# Substitutions in a minibinder against a 4-carboxymuconolactone decarboxylase domain protein

The target is a 4-carboxymuconolactone decarboxylase domain protein from Pseudomonadota.

Target sequence: MRVEVKPDREYAWFIRPFFWLQKRNYGQVLIPGKCWGRSPRLFAAVATLYGVINRKRSPIDPVLRSLVTVRVSQLNWCRFCVDINAMTLIKRAGSSEKVEALANWRESPLFDERERAVLDYTEAMTGLDGVSDEQAARLKPWFDDDAMVELTGLIAFQNMSAKFNAALDIAPQGFCQLPVQPERPAQPDSKDV

Starting binder sequence: DDDEEELEEAFEKAFFPLMSASLYYAVKPDPSDEDIEKFKNYVENYEKAKEAYYGDDDDDFFQ

Structure prediction before any mutation:
């Protein structure tokens, strides 16, 4: 990990109750929270945004939100994010089938047209080429402008979280019991650097 | 669903004051004993409202 975390008592006083809540809810403090918490301003802002996006009555249903978060986690090589978000997807979907198929979703019959449109949009937002007019238009049958904002905000926020955790090399904390981590392709040996 | 909307409203009335206080205290480094006690009440109110609204769903928290 590329930054050190501190003992809970060395964090700003208002952050410590959130660590206590995490211990009760997850059985342990989440390391990303201890990294963000080195900046109390960033911690408070990120926690607020997370809670808004993940509200129970979001126009983006819980299973779809979890498909998005796992796919973004995979594409960013965030091991921590894949671990916790895969657990959440399995719980929400009631099965591991979708998480197991997600890395190759285009070739799987498990995803309906709405889910495929969202995953395509998610990949376009996460990659370097951006979103085409066709990709955005494909979502209109299921997502009005308010829902489009919520979906786009979810994908953008998960990219921020995944990039932060991956860049700081935050390890998985053992939430998912299945082998859900993608295997990075072996990099060819190059003697001409 | 009127019951679900009432639970959602109660949750938001607990969540947003907690987060507003958090943002404020992120830039106010020297809390009084009163500040600390008030913040503990925000956390407790949030926890109760969250449990009522989400039940046993543990995966909707801060990451």
């Amino acid at each position: 990990m590329r930054v050190e975390v501190k003992p809970d008592r060395e964090y700003a006083w208002f952050i410590r109750p959130f660590f206590w809540l995490q211990k009760r809810n997850y059985g342990q403090v989440l390391i990303p929270g201890k990294c963000w918490g080195r900046s109390p301003r960033l911690f408070a802002a990120v926690a607020t945004l997370y809670g808004v996006i993940n509200r129970k009555r979001s126009p983006i249903d819980p299973v779809l939100r979890s498909l998005v978060t796992v796919r973004v986690s995979q594409l960013n090589w965030c091991r921590f994010c894949v671990d916790i978000n895969a657990m959440t997807l399995i719980k929400r979907a009631g099965s591991s089938e979708k998480v197991e198929a997600l890395a190759n979703w285009r070739e799987s019959p498990l995803f309906d047209e709405r889910e495929r449109a969202v995953l395509d949009y998610t990949e376009a937002m996460t990659g370097l080429d951006g979103v085409s007019d066709e990709q955005a238009a494909r979502l209109k049958p299921w997502f009005d402008d308010d829902a489009m904002v919520e979906l786009t905000g979810l994908i953008a926020f998960q990219n921020m979280s995944a990039k932060f955790n991956a860049a700081l090399d935050i390890a998985p904390q053992g939430f998912c019991q299945l082998p859900v981590q993608p295997e990075r392709p072996a990099q060819p040996d190059s003697k001409d650097v | 669903d009127d019951d679900e909307e009432e639970l959602e409203e109660a949750f938001e009335k607990a969540f947003f004051p907690l987060m507003s206080a958090s943002l404020y205290y992120a830039v106010k480094p020297d809390p009084s004993d009163e500040d600390i006690e008030k913040f503990k009440n925000y956390v407790e109110n949030y926890e109760k409202a969250k449990e009522a609204y989400y039940g046993d769903d543990d995966d909707d928290f801060f990451q």

All structures and effects on binding described here are computed predictions, not measurements.

## Asp60Val/Gln63Phe

Relative to the starting binder, Asp60Val/Gln63Phe is predicted to stabilize the complex, and it becomes the baseline. In the binder's C-terminal tail, Gln63 hydrogen-bonds to target Tyr50 and lies against Tyr50 and Ile84, whereas Phe63 rests on target Ala47. Binder residue 60 only grazes target Tyr50 as either Asp or Val. Nearby, binder Phe61 gains a backbone hydrogen bond with target Tyr26, and binder Phe62 meets target Tyr50. A more hydrophobic tail may suit this largely nonpolar site, though neither substitution can be credited alone.

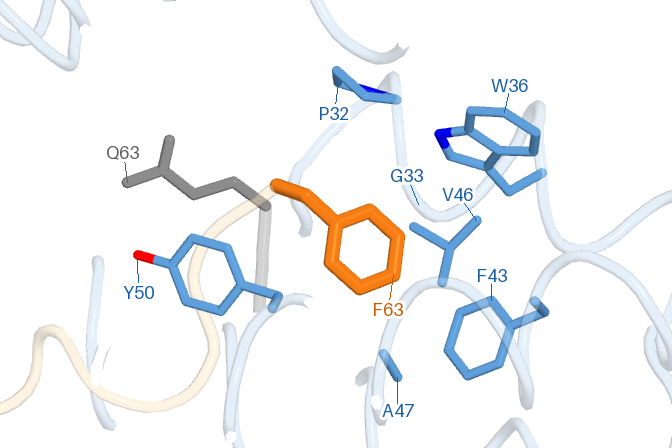
Gln63Phe near target Trp36, Phe43, Ala47 and Tyr50, with the old side chain in gray, the new one in orange and target residues in blue. Throughout, dashed lines are the polar contacts of just the one model drawn; the text follows the consensus of the predictions, so the two can differ.

## Glu8Ile/Phe61Trp

The Glu8Ile/Phe61Trp mutant is predicted to destabilize the complex, so the baseline stays. In binder helix 1, Ile8 still touches target Arg57 but cannot form the glutamate's salt bridge, and the bridge from binder Glu4 to target Lys56 also disappears. In the tail, Trp61 contacts target Phe18 and Ala47, while its backbone hydrogen bond moves from target Tyr26 to Gln22. The lost charge pairing may outweigh the gains, which include a salt bridge from binder Glu51 to target Arg24.

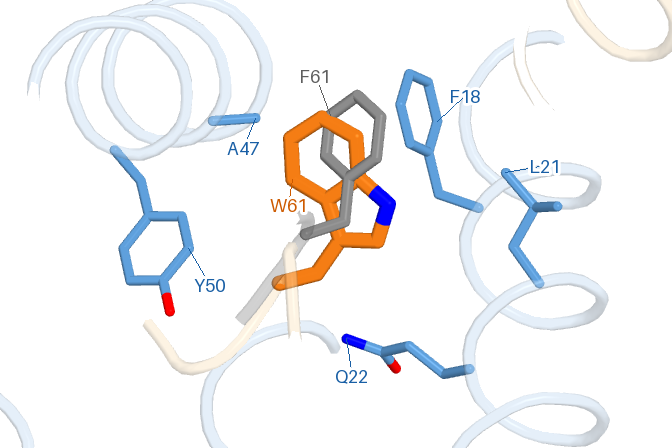
Phe61Trp beside target Phe18, Gln22, Ala47 and Tyr50.

## Leu23Ile/Tyr54Val

Destabilization is predicted for Leu23Ile/Tyr54Val, which is set aside. In binder helix 1, Leu23 covers target Ala44 and Ala45, but the β-branched Ile23 reaches only Ala44. In helix 2, Tyr54 lies against target Lys56 and hydrogen-bonds to its backbone. Valine, shorter and without a hydroxyl, makes no consistent contact, so either position could contribute.

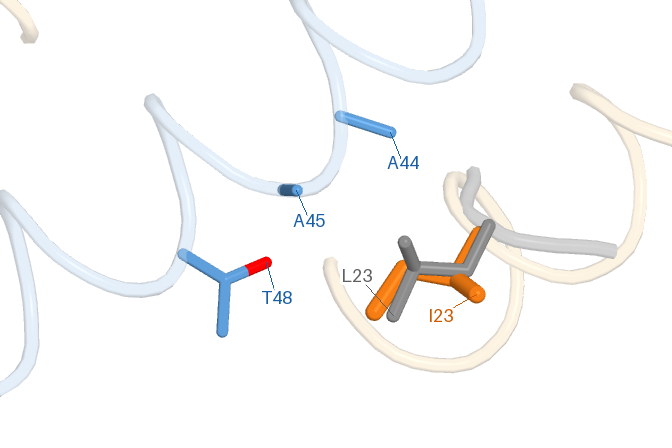
Leu23Ile next to target Ala44, Ala45 and Thr48.

## Ser22Tyr/Tyr54Glu

Ser22Tyr/Tyr54Glu is predicted to destabilize the complex strongly and is not kept. In the baseline, Ser22 of binder helix 1 sits against target Phe14, and binder Tyr54 engages target Lys56. The mutant cannot be placed reliably on the target, so its contacts offer no explanation. One possibility is that tyrosine is too bulky for the serine's place.

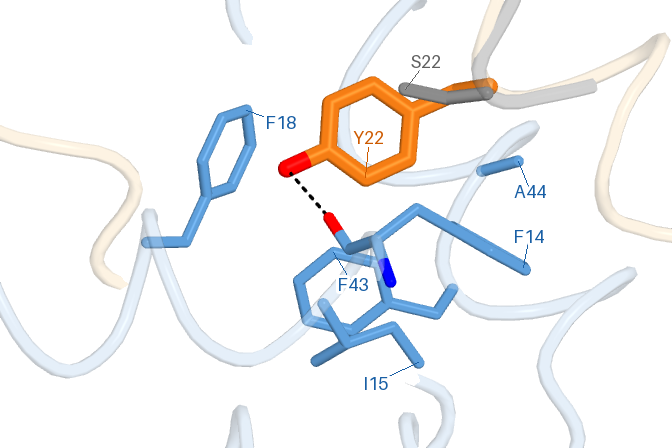
Ser22Tyr with target Phe14, Phe18, Phe43 and Ala44.

## Tyr53Asp/Phe62Tyr

With Tyr53Asp/Phe62Tyr, the complex is predicted to be destabilized, and the baseline holds. Tyr62 extends the tail's contact from target Tyr50 to Tyr26, Ile84 and Asn85, hydrogen-bonding to Asn85. In helix 2, however, Asp53 hardly reaches target Lys56, giving up the packing and backbone hydrogen bond of Tyr53. Binder Glu4 also loses its salt bridge to that lysine. The losses there may cost more than the tail gains.

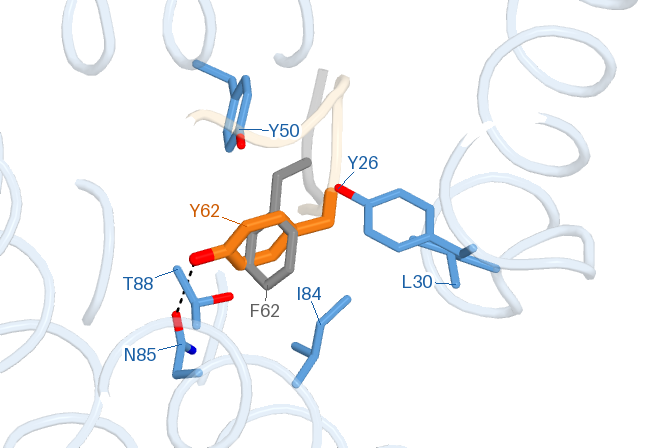
Phe62Tyr among target Tyr26, Tyr50, Ile84 and Asn85.

## Phe15Asn/Met19Gln

The prediction for Phe15Asn/Met19Gln is a strong destabilization, and the pair is dropped. In binder helix 1, Phe15 covers target Gly51, while Met19 spans target Phe18, Ala47 and Thr48. Asn15 has no lasting contact, Gln19 retains only Thr48, and binder Phe16 leaves target Val52. Polar amides are probably a poor match for this mostly nonpolar surface, where they would shed water with little compensation.

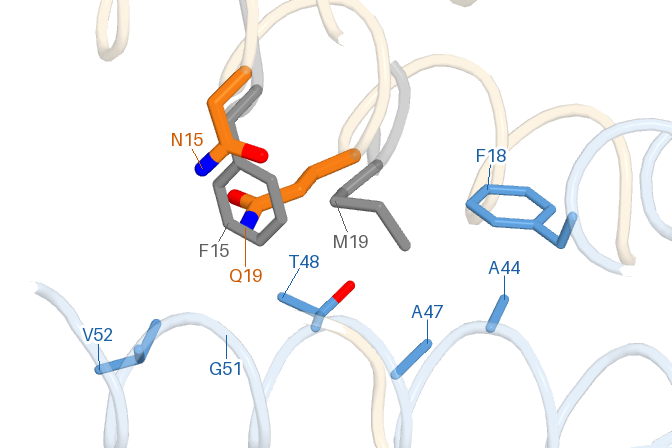
Phe15Asn and Met19Gln facing target Phe18, Ala47, Thr48, Gly51 and Val52.

## Pro31Leu/Val60Tyr

Pro31Leu/Val60Tyr is predicted to destabilize the complex, leaving the baseline in place. In the loop between the binder's helices, Leu31 touches target Trp13 as proline does. In the tail, Val60 skims target Tyr50, and Tyr60 merely skims target Tyr26 and Tyr50. These contacts do not explain the result, although the loop may miss proline's rigidity.

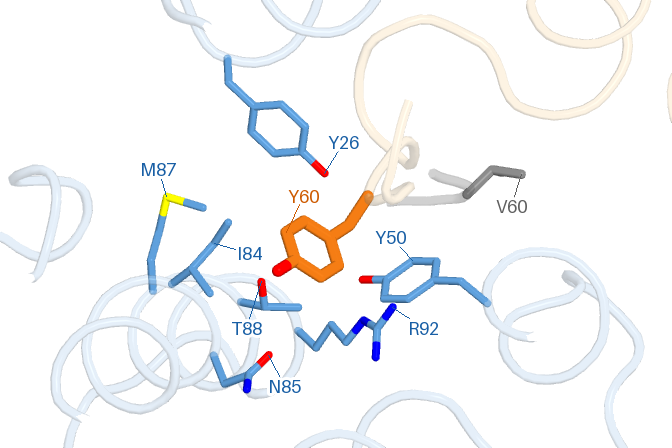
Val60Tyr near target Tyr26, Tyr50, Ile84 and Thr88, with the old binder laid onto the new pose.

## Val27Glu/Asp35Gln

For Val27Glu/Asp35Gln, the model predicts destabilization, and neither substitution is retained. Glu27, late in binder helix 1, keeps valine's contact with target Arg41 and adds a salt bridge to it. Residue 35 in helix 2 stays at the fringe of target Trp13, and binder Lys50 loses its hydrogen bond to target Asn25. The cause is unclear, but an added salt bridge evidently does not guarantee a predicted gain.

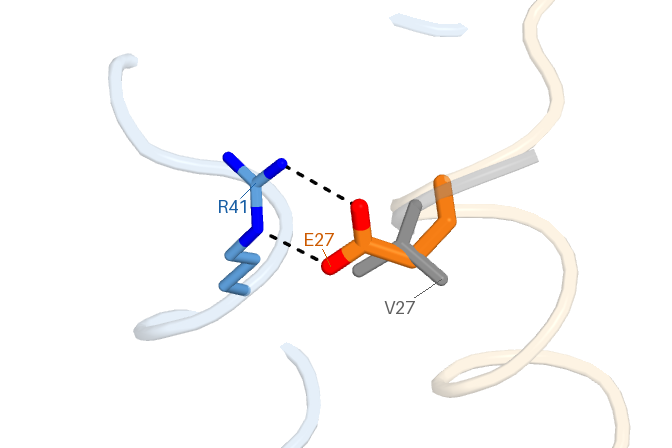
Val27Glu beside target Arg41.

## Ser22Leu/Lys50Ser

Ser22Leu/Lys50Ser is predicted to destabilize the complex sharply and is discarded. Binder Ser22 touches only target Phe14, whereas Leu22 also reaches target Phe18, Phe43 and Ala44. Yet binder Leu23 loses target Ala45, and binder Phe39 loses target Phe18. In helix 2, Ser50 gives up the lysine's hydrogen bond to target Asn25. A large residue at position 22 may wedge the surfaces apart, which would also fit the Ser22Tyr mutant, though neither mutant isolates this position.

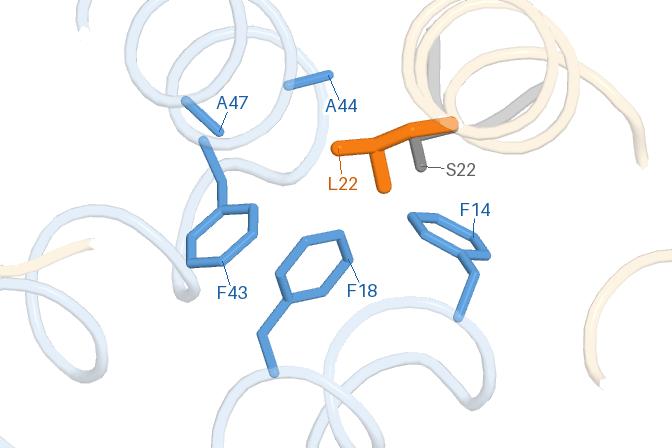
Ser22Leu among target Phe14, Phe18, Phe43 and Ala44.

## Met19Thr/Phe62Met

A destabilized complex is predicted for Met19Thr/Phe62Met, so the baseline is unchanged. Binder Thr19 keeps target Thr48 but loses Phe18 and Ala47, just as Gln19 does. In the tail, Met62 preserves the contact with target Tyr50 and adds a backbone hydrogen bond with target Gln22. The loss of methionine's nonpolar reach at position 19 seems the likelier cause.

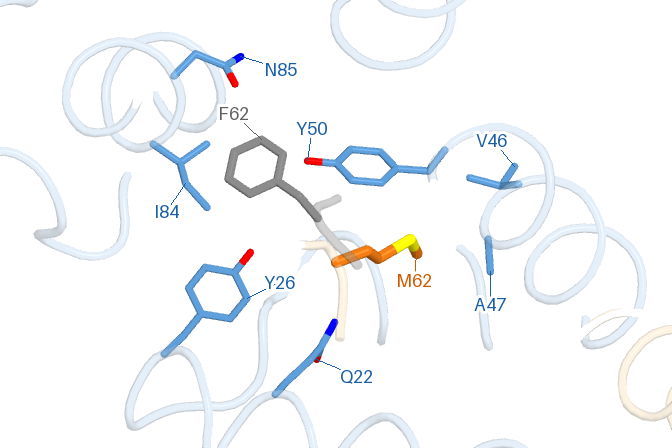
Phe62Met near target Gln22, Tyr26, Tyr50 and Ile84.

## Tyr25Val/Phe63Ile

The Tyr25Val/Phe63Ile mutant is predicted to destabilize the complex strongly and is not carried forward. In binder helix 1, Val25 still meets target Trp13 and Phe14, but has less surface to offer than tyrosine. At the tail's tip, Ile63 contacts target Pro32 and Tyr50 in place of Ala47. Binder Phe39 also loses target Pro17. Broad aromatic rings may fill these sites better than branched side chains, though the effects cannot be separated.

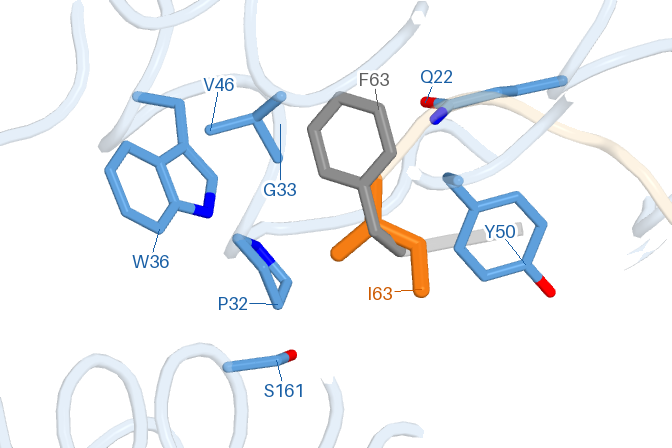
Phe63Ile with target Pro32, Trp36, Val46 and Tyr50.

## Asp59Gln/Phe62Asp

Asp59Gln/Phe62Asp is predicted to stabilize the complex and becomes the new baseline. In the tail, Gln59 replaces the aspartate's salt bridge to target Arg92 with a hydrogen bond and rests on target Thr88. Binder Asp57 now forms a salt bridge with that arginine. Where Phe62 simply leans on target Tyr50, Asp62 also hydrogen-bonds to it through backbone and side chain, and touches target Ile84.

Target Asn25 trades its hydrogen bond with binder Lys50 for a backbone hydrogen bond with binder Asp58, and binder Phe61 loses its bond to target Tyr26. The substitutions together appear to settle the tail into a more favorable polar network.

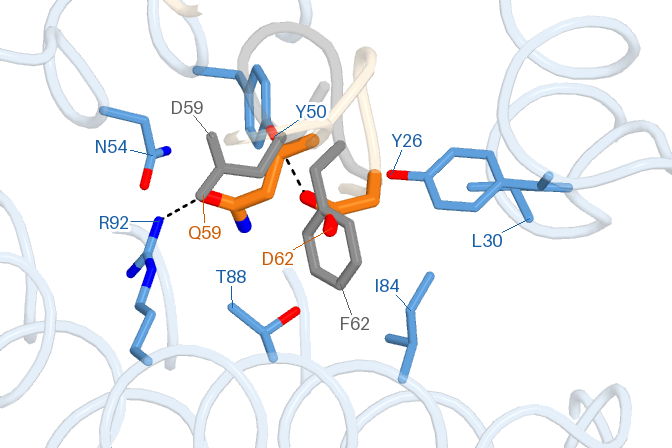
Phe62Asp and Asp59Gln beside target Tyr50, Ile84, Thr88 and Arg92.

## Tyr53Trp/Tyr54Asn

Against the new baseline, Tyr53Trp/Tyr54Asn is predicted to destabilize the complex and is dropped. At the end of binder helix 2, Trp53 stays against target Lys56 but lacks the backbone hydrogen bond of Tyr53. Asn54 loses the tyrosine's packing with target Arg55 and Lys56, along with its hydrogen bond to the Lys56 backbone. Like valine, asparagine is probably too short to reach.

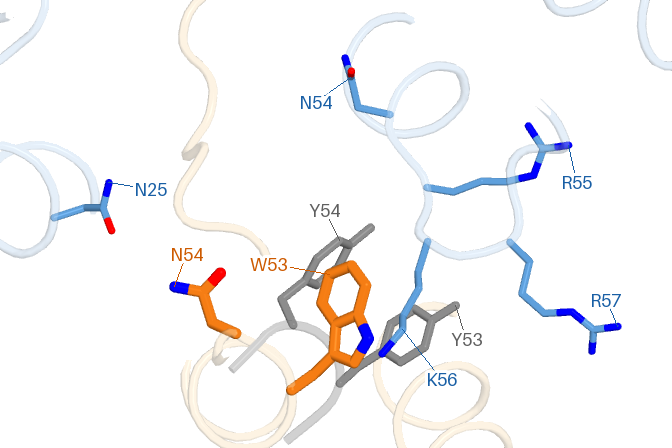
Tyr53Trp and Tyr54Asn near target Arg55, Lys56 and Arg57.

## Met19Ser/Ser22Ala

Destabilization is the predicted effect of Met19Ser/Ser22Ala, and the baseline stands. Binder Ala22 preserves serine's contact with target Phe14. Binder Ser19 holds only target Thr48, losing Phe18 and Ala47. Glutamine, threonine and serine all show this pattern, which suggests that position 19 needs both length and hydrophobicity.

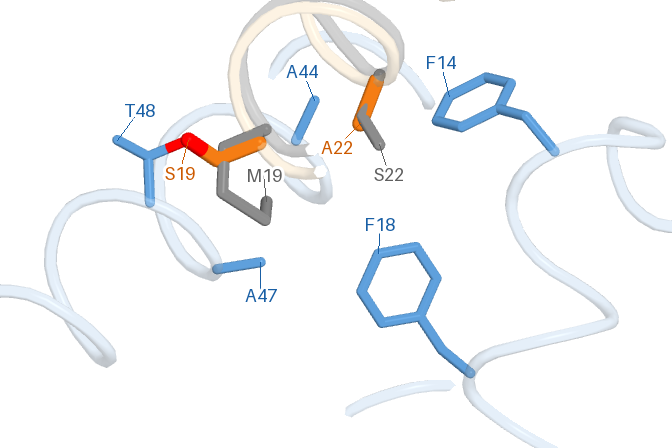
Met19Ser and Ser22Ala facing target Phe14, Phe18, Ala47 and Thr48.

## Asp35Met/Phe61Val

Asp35Met/Phe61Val is predicted to destabilize the complex strongly and is not kept. Binder residue 35 remains marginal to target Trp13. In this baseline, binder Phe61 nestles against target Phe18, Ala47 and Tyr50 and makes a backbone hydrogen bond with target Gln22, while Val61 only brushes Gln22 and Tyr50. Binder Asp57, Asp58 and Val60 also lose their links to target Arg92, Asn25 and Leu21, respectively. The ring may therefore anchor much of the tail.

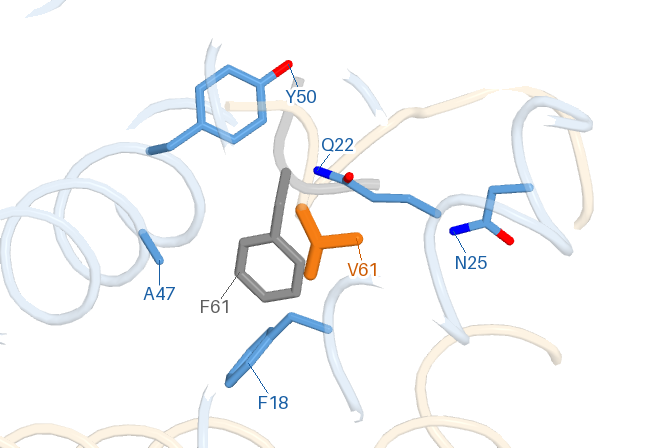
Phe61Val with target Phe18, Gln22, Ala47 and Tyr50.

## The resulting design

The best design by prediction is Asp59Gln/Asp60Val/Phe62Asp/Gln63Phe. It is predicted to form a more stable complex than the starting binder, and its interface is modelled with confidence.

Final binder sequence: DDDEEELEEAFEKAFFPLMSASLYYAVKPDPSDEDIEKFKNYVENYEKAKEAYYGDDDQVFDF

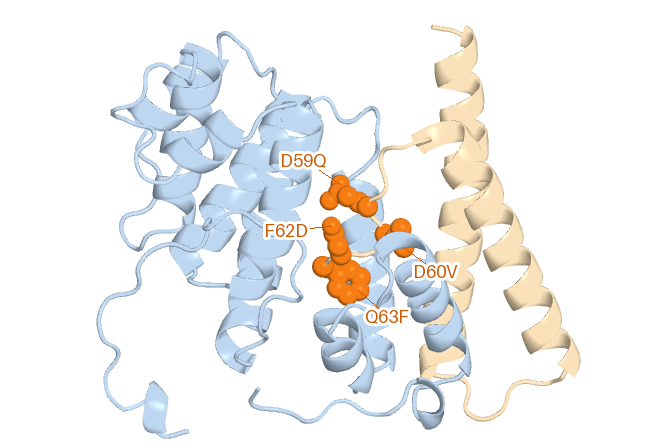
The whole final complex, with the target in pale blue, the binder in pale orange and side chains that differ from the start as orange spheres.

## What this target wants from a binder

Because every mutant pairs substitutions, preferences at single positions are inferences. Along binder helix 1, the predictions favor hydrophobic Phe15, Met19 and Leu23 against target Phe18 and the helix running through Ala44 to Gly51. They also favor a small residue at binder position 22 and aromatic Tyr25 against target Trp13 and Phe14. Around target Lys56 and Arg57, they favor keeping the binder's acidic Glu4 and Glu8, together with Tyr53 and Tyr54.

In the tail, where all the retained substitutions lie, the predictions favor aromatic anchors among polar partners. Binder Phe61 covers target Phe18, Ala47 and Tyr50, and binder Phe63 ends up in a pocket lined by target Trp36, Phe43, Val46, Ala47, Tyr50 and Phe157. Binder Val60 lies along target Leu21, Gln22, Asn25 and Tyr26. Binder Asp62 hydrogen-bonds to target Tyr50, while binder Asp57 and Gln59 engage target Arg92.

The predictions disfavor bulk at binder position 22, polar residues at 15 and 19, and loss of the rings at 25, 53, 54, 61 and 63. Tryptophan at 53 or 61 brings no predicted benefit in the pairs tried, so a larger ring or an added contact should be weighed against what it displaces.